The binder covers a patch of strands and loops, rich in hydrophobic side chains, on a THAP4-like heme-binding beta-barrel domain-containing protein from Actinomycetes.

Target: MTGHDTGVDQSGAPGLPEPHPRMRELAFFVGEWDAPGLFHETPFFPRKEVAKRIVATAEERGFWIMVRIEELATVANPFPLSSRYLWGYEPETDAFVADWFAGNGGRAVQRSRGWEGDRLVFEGALTIAGTGFGLRDTFTRTGEDSFHHLGEIHLDGWIPADEQHAVRTNDALLTTP

Starting minibinder, 78 residues: MKELFREFLELADEIYGKDSELLREAIADVLENMDEMSDEELFEFVSKFKAANSLQNGPIDRELLRLMREIRREYRRQ

Nothing here is measured; structures and outcomes alike are computed predictions. Each trial alters the current lead, initially the starting binder.

## Trial 1

Problem: Does A52V/Q56G reduce the binder's predicted affinity?

Solution: No, predicted affinity rises, and this becomes the current lead. In helix 3, Val52 keeps alanine's contact with target Phe44 and trades target Phe45 for Phe133 and Ile153. Gly56 gives up glutamine's side-chain contacts but retains a backbone hydrogen bond to target Lys48. Better hydrophobic filling may explain the gain, though neither swap is tested alone.

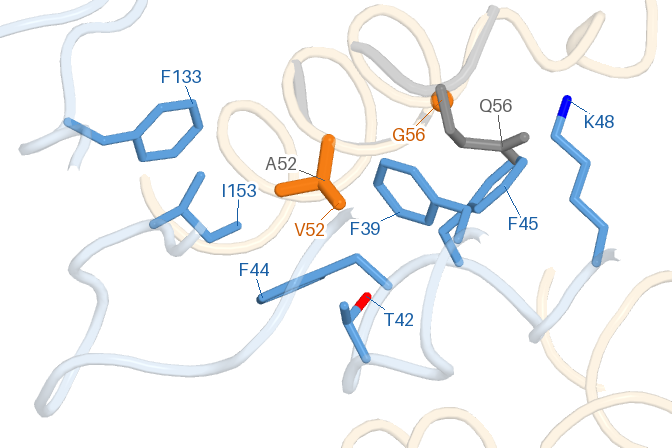
A52V/Q56G near target Phe44, Lys48 and Phe133, with old side chains gray, new ones orange and target residues blue. The close-ups each come from a single predicted structure, whose polar contacts are dashed; the text follows the consensus of the predictions, so the two can differ.

## Trial 2

Problem: Is binding gained or reduced with L22F/A51G?

Solution: Sharply reduced, by prediction, so the lead stands. In the lead, Leu22 in helix 2 lies along target Glu41, Thr42 and Pro43, while Ala51 meets target Thr131 and Phe133. The variant cannot be placed reliably, so its contacts offer no explanation.

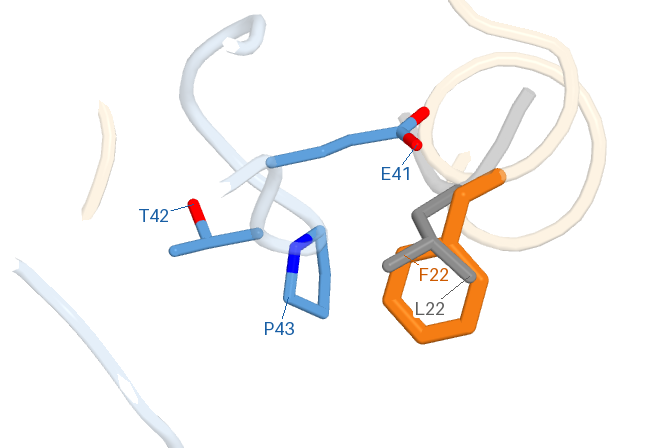
L22F, overlaid on the earlier pose, beside target Glu41, Thr42 and Pro43.

## Trial 3

Problem: Suppose E21Q/F45Y is introduced. What happens to binding?

Solution: Little change is predicted, and the swaps are dropped. Gln21 loses the backbone hydrogen bond that Glu21 makes to target Glu41. Tyr45 rests against target Phe44 as phenylalanine does, suggesting that either aromatic ring serves.

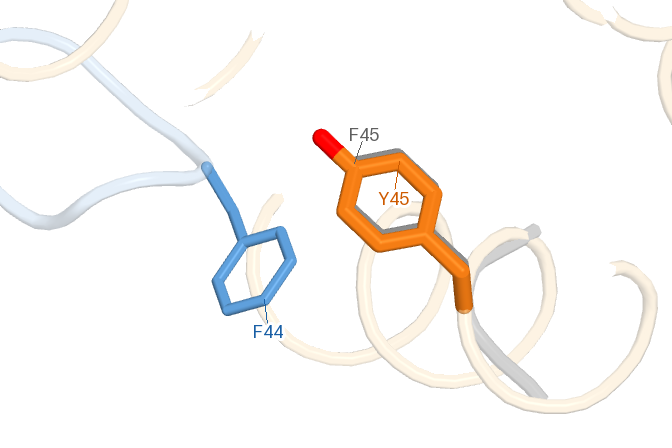
F45Y beside target Phe44.

## Trial 4

Problem: How does F45M/K48R compare with the current lead in affinity?

Solution: It is predicted to fall far short and is discarded. Arg48 keeps lysine's contacts with target Phe44 and Leu155 and adds a salt bridge to target Asp156. Met45, however, only grazes target Phe44. Losing the ring's packing there may outweigh the new charge pair.

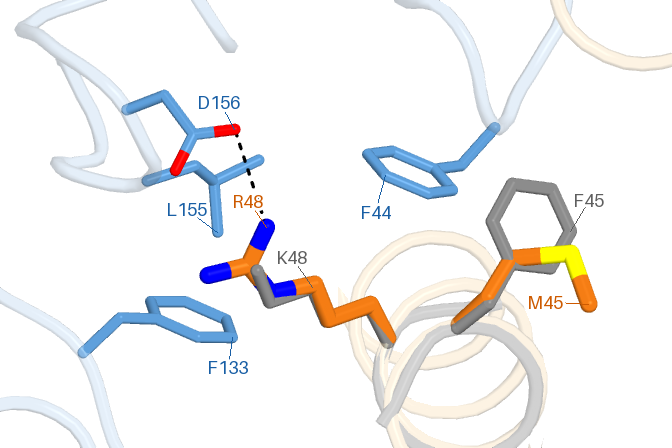
F45M/K48R near target Phe44, Leu155 and Asp156.

## Trial 5

Problem: Would you call D19N/A51N a stronger or weaker binder?

Solution: Much weaker, as modelled, so the lead stays. Asp19 in helix 1 scarcely reaches target Pro46, whereas Ala51 sits against target Thr131 and Phe133. A larger, polar residue may fit poorly at 51, but the variant has no dependable pose to show it.

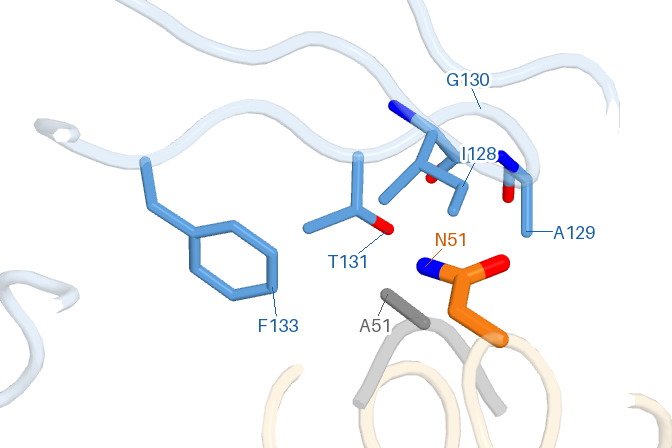
A51N, overlaid on the earlier pose, near target Thr131 and Phe133.

## Trial 6

Problem: If the binder carries A51I/G58L, does binding get stronger?

Solution: No, predicted binding weakens greatly, and neither swap is kept. Ile51 meets the same partners as alanine, and Leu58, in a loop, leans on target Phe45, which glycine hardly reaches. Meanwhile, binder Val52 loses target Ile153 and binder Asn53 loses target Phe45. The added bulk may unseat helix 3.

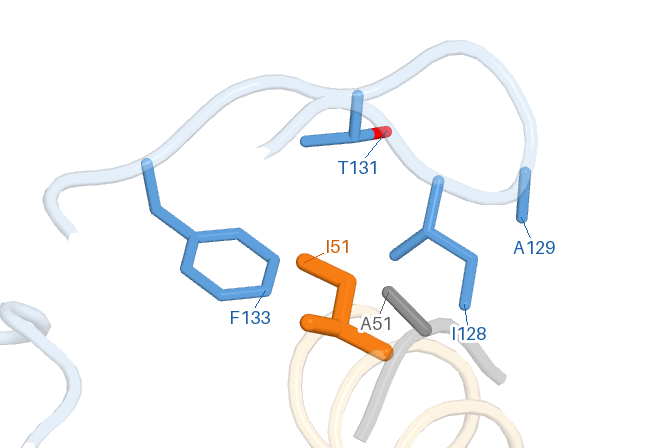
A51I beside target Thr131 and Phe133.

## Trial 7

Problem: Does L22S/N53Q reduce affinity for the target?

Solution: Yes, computed affinity decreases, so the lead holds. Ser22 still holds target Glu41 but lacks leucine's reach to Thr42 and Pro43, and binder Leu23 leaves target Phe44. Gln53 preserves asparagine's hydrogen bond to the target's Phe44 backbone and its contact with target Phe45. Shortening residue 22 therefore seems the likelier cause.

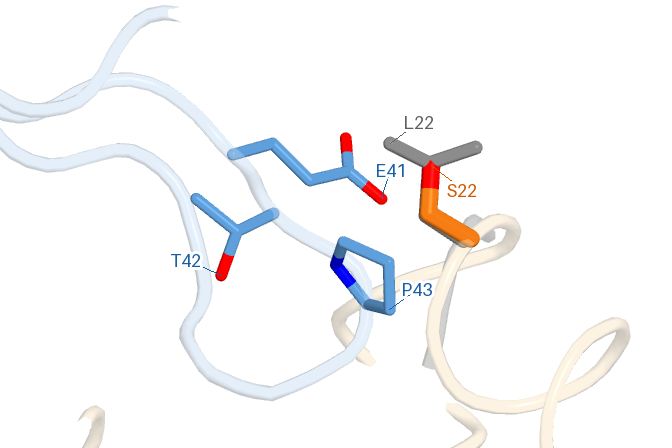
L22S beside target Glu41, Thr42 and Pro43.

## Trial 8

Problem: With D19K/S54T, is binding gained or reduced?

Solution: Gained, by prediction, and both swaps join the current lead. Lys19 settles against target Pro46, which the shorter aspartate only brushes. Thr54 keeps serine's backbone hydrogen bond to target Asn104 and contact with Ile128, adding packing against target Asn104 and Ala129. Both swaps offer more nonpolar surface, and either could be responsible.

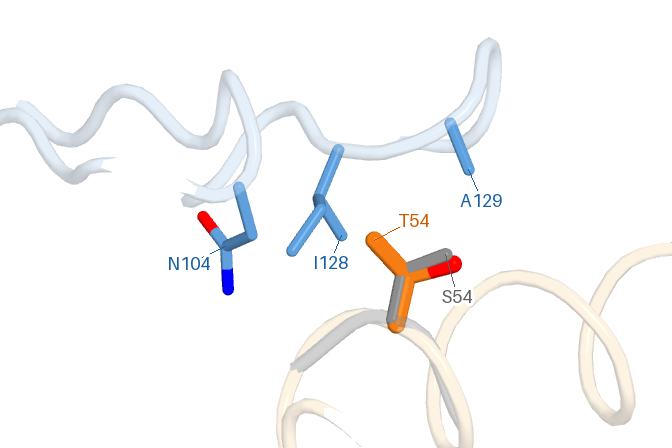
S54T among target Asn104, Ile128 and Ala129.

## Trial 9

Problem: Suppose the binder takes on S20D/F49M. What happens to binding?

Solution: It is expected to weaken greatly, so the pair is dropped. Ser20, in a loop, hydrogen-bonds to target Glu41; Asp20 instead puts a negative charge beside that acid, probably repelling it. Met49 keeps phenylalanine's contact with target Phe44, but binder Asn53 loses its hydrogen bond there, which may add to the cost.

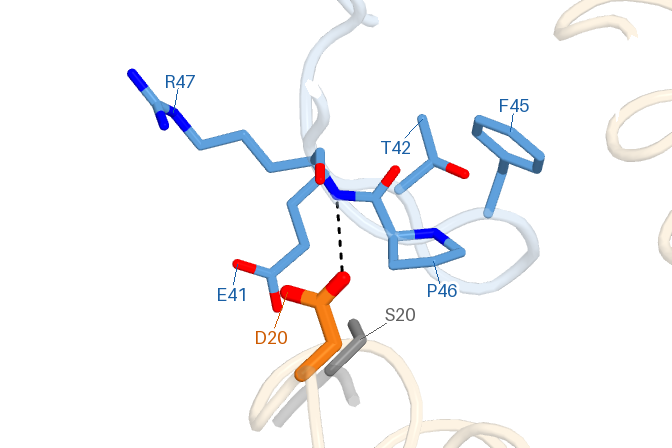
S20D near target Glu41 and Pro46.

## Trial 10

Problem: How does the affinity of K50D/N57I compare with the current lead's?

Solution: It falls far short in the prediction, and the lead stays. Asp50 nearly loses lysine's contact with target Ala129. In the loop after helix 3, Asn57 hydrogen-bonds to the target's Phe79 backbone and touches Leu81; Ile57 meets target Phe45 instead. Its side chain cannot hydrogen-bond, so a polar anchor may be missing.

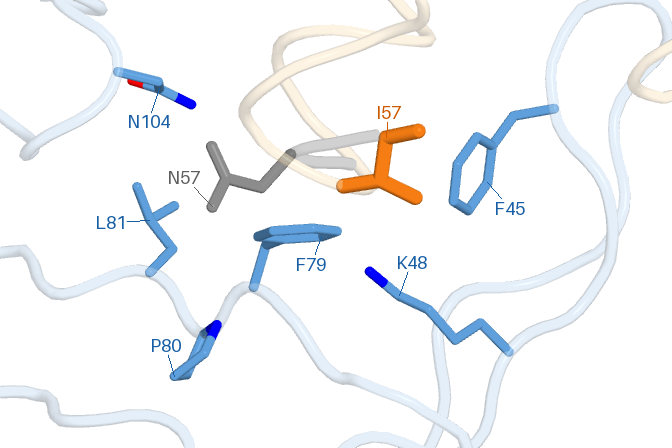
N57I near target Phe45, Phe79 and Leu81.

## Trial 11

Problem: Does L22R/T54V make a stronger or weaker binder?

Solution: Neither; predicted binding is comparable, and the lead is unchanged. Arg22 keeps leucine's contacts, presumably through its long hydrocarbon stem, and adds a hydrogen bond to the target's Glu41 backbone. Val54 reproduces threonine's contacts with target Asn104, Ile128 and Ala129, suggesting that shape matters more here than the hydroxyl.

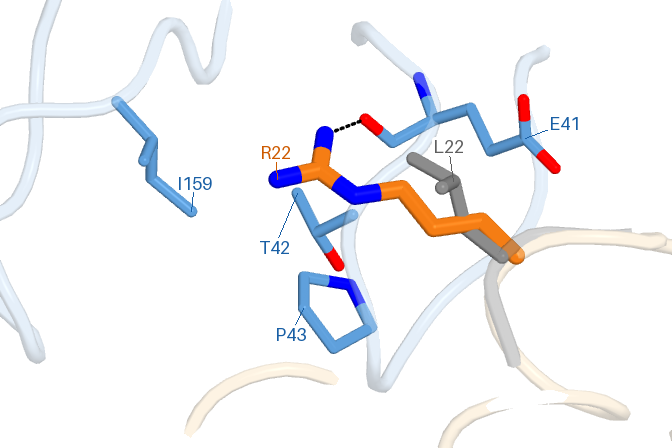
L22R beside target Glu41, Thr42 and Pro43.

## Trial 12

Problem: If the binder carries A26N/N53Q, does it bind more strongly?

Solution: Yes, modelled binding strengthens, making this the current lead. In helix 2, Asn26 keeps alanine's contact with target Pro43 and adds a hydrogen bond to its backbone. Gln53 retains asparagine's partners, while binder Asn57 exchanges its hydrogen bond to target Phe79 for bonds to target Lys48 and Glu71. Since N53Q also appears in the setback of trial 7, Asn26 is a plausible contributor, though it is not isolated.

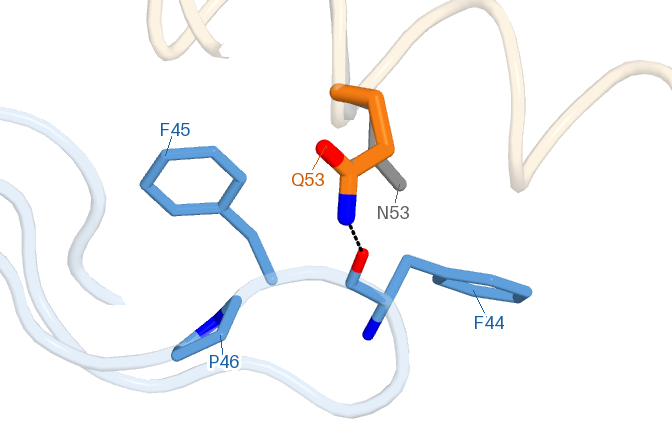
N53Q beside target Phe44, Phe45 and Pro46.

## Trial 13

Problem: Does V52G/Q53N lower the binder's affinity?

Solution: Yes, predicted affinity drops, and the lead stands. Gly52 only skims target Phe44 and Phe133, where valine nestles. Asn53 keeps the hydrogen bond to target Phe44 but loses glutamine's contact with target Phe45. Thinner packing against these rings probably explains the decline.

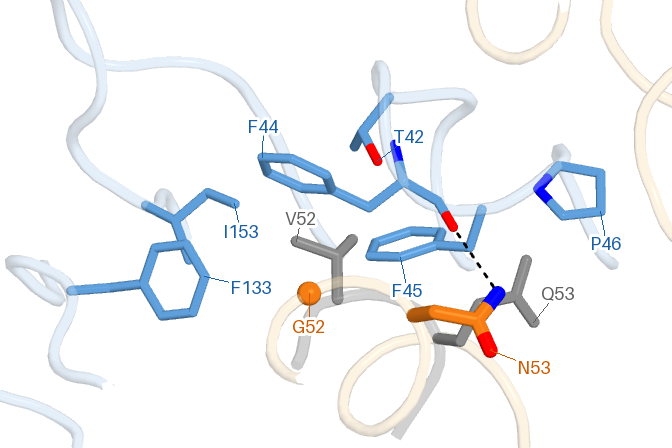
V52G/Q53N near target Phe44, Phe45 and Phe133.

## Trial 14

Problem: Is binding gained or reduced with S47Q/K48F?

Solution: Reduced, as computed, so neither swap stays. Gln47, like serine, hardly engages the target. Phe48 keeps lysine's contact with target Phe44 and adds Thr131 and Phe133. Binder Asn57 switches its hydrogen bonding from target Lys48 and Glu71 back to Phe79. These mixed changes do not clearly explain the loss.

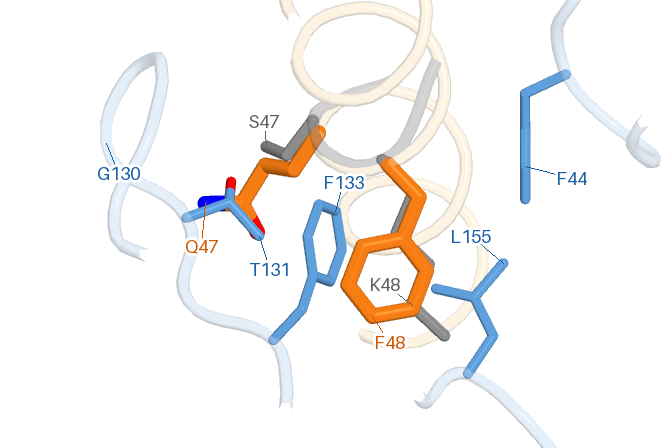
S47Q/K48F near target Phe44, Thr131 and Phe133.

## Trial 15

Problem: Suppose S47T/K50V is introduced. What becomes of binding?

Solution: Little change is expected, and the lead remains. Thr47 meets target Thr131 more fully than serine does, while Val50 largely loses lysine's contact with target Ala129. Gains and losses, here and elsewhere, may cancel.

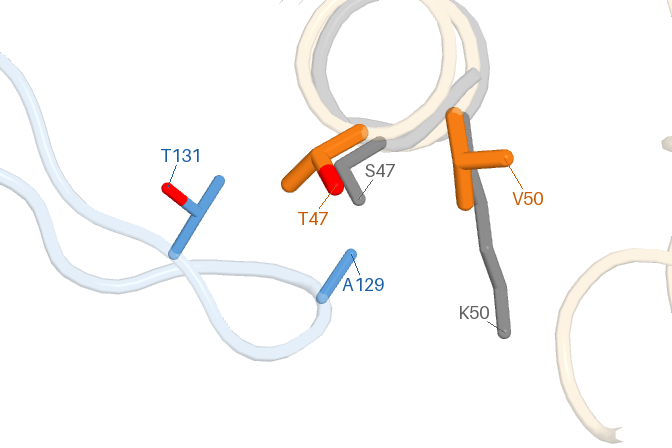
S47T/K50V beside target Ala129 and Thr131.

## What the target wants

The best design carries D19K/A26N/A52V/N53Q/S54T/Q56G. It is predicted to bind far better than the start, with a confidently modelled interface.

Final binder: MKELFREFLELADEIYGKKSELLRENIADVLENMDEMSDEELFEFVSKFKAVQTLGNGPIDRELLRLMREIRREYRRQ

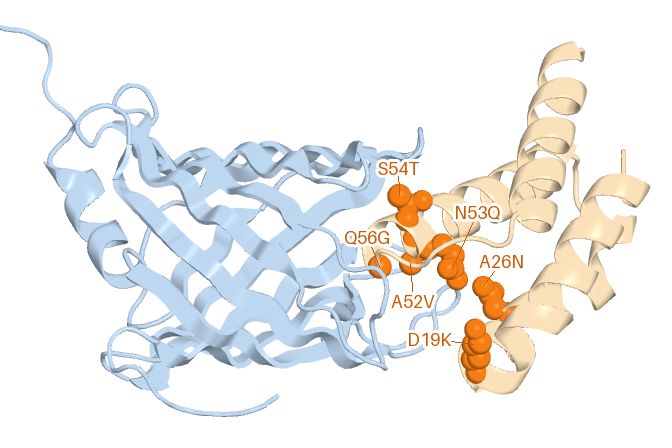
The final complex, target pale blue and binder pale orange, with side chains that differ from the start as orange spheres.

Because the swaps come in pairs, individual preferences are inferences. The predictions favor hydrophobic packing around target Phe44, supplied by binder Leu23, Phe49, Val52 and an aromatic ring at 45. They also favor alanine at binder position 51, a small branched side chain at 54, and leucine or arginine at 22. Binder Lys19 and Gly56 belong to favorable pairs, and binder Leu55 covers target Phe39, Leu126 and Ile128.

Around this core, the predictions favor neutral hydrogen-bonding side chains: binder Ser20 for target Glu41, Asn26 and Gln53 for the target's Pro43 and Phe44 backbone, and Asn57 for target Glu71 and Asn104. In the binder, they argue against an acid at 20, serine at 22, losing the rings at 45 or 49, replacing Ala51, glycine at 52 and isoleucine at 57.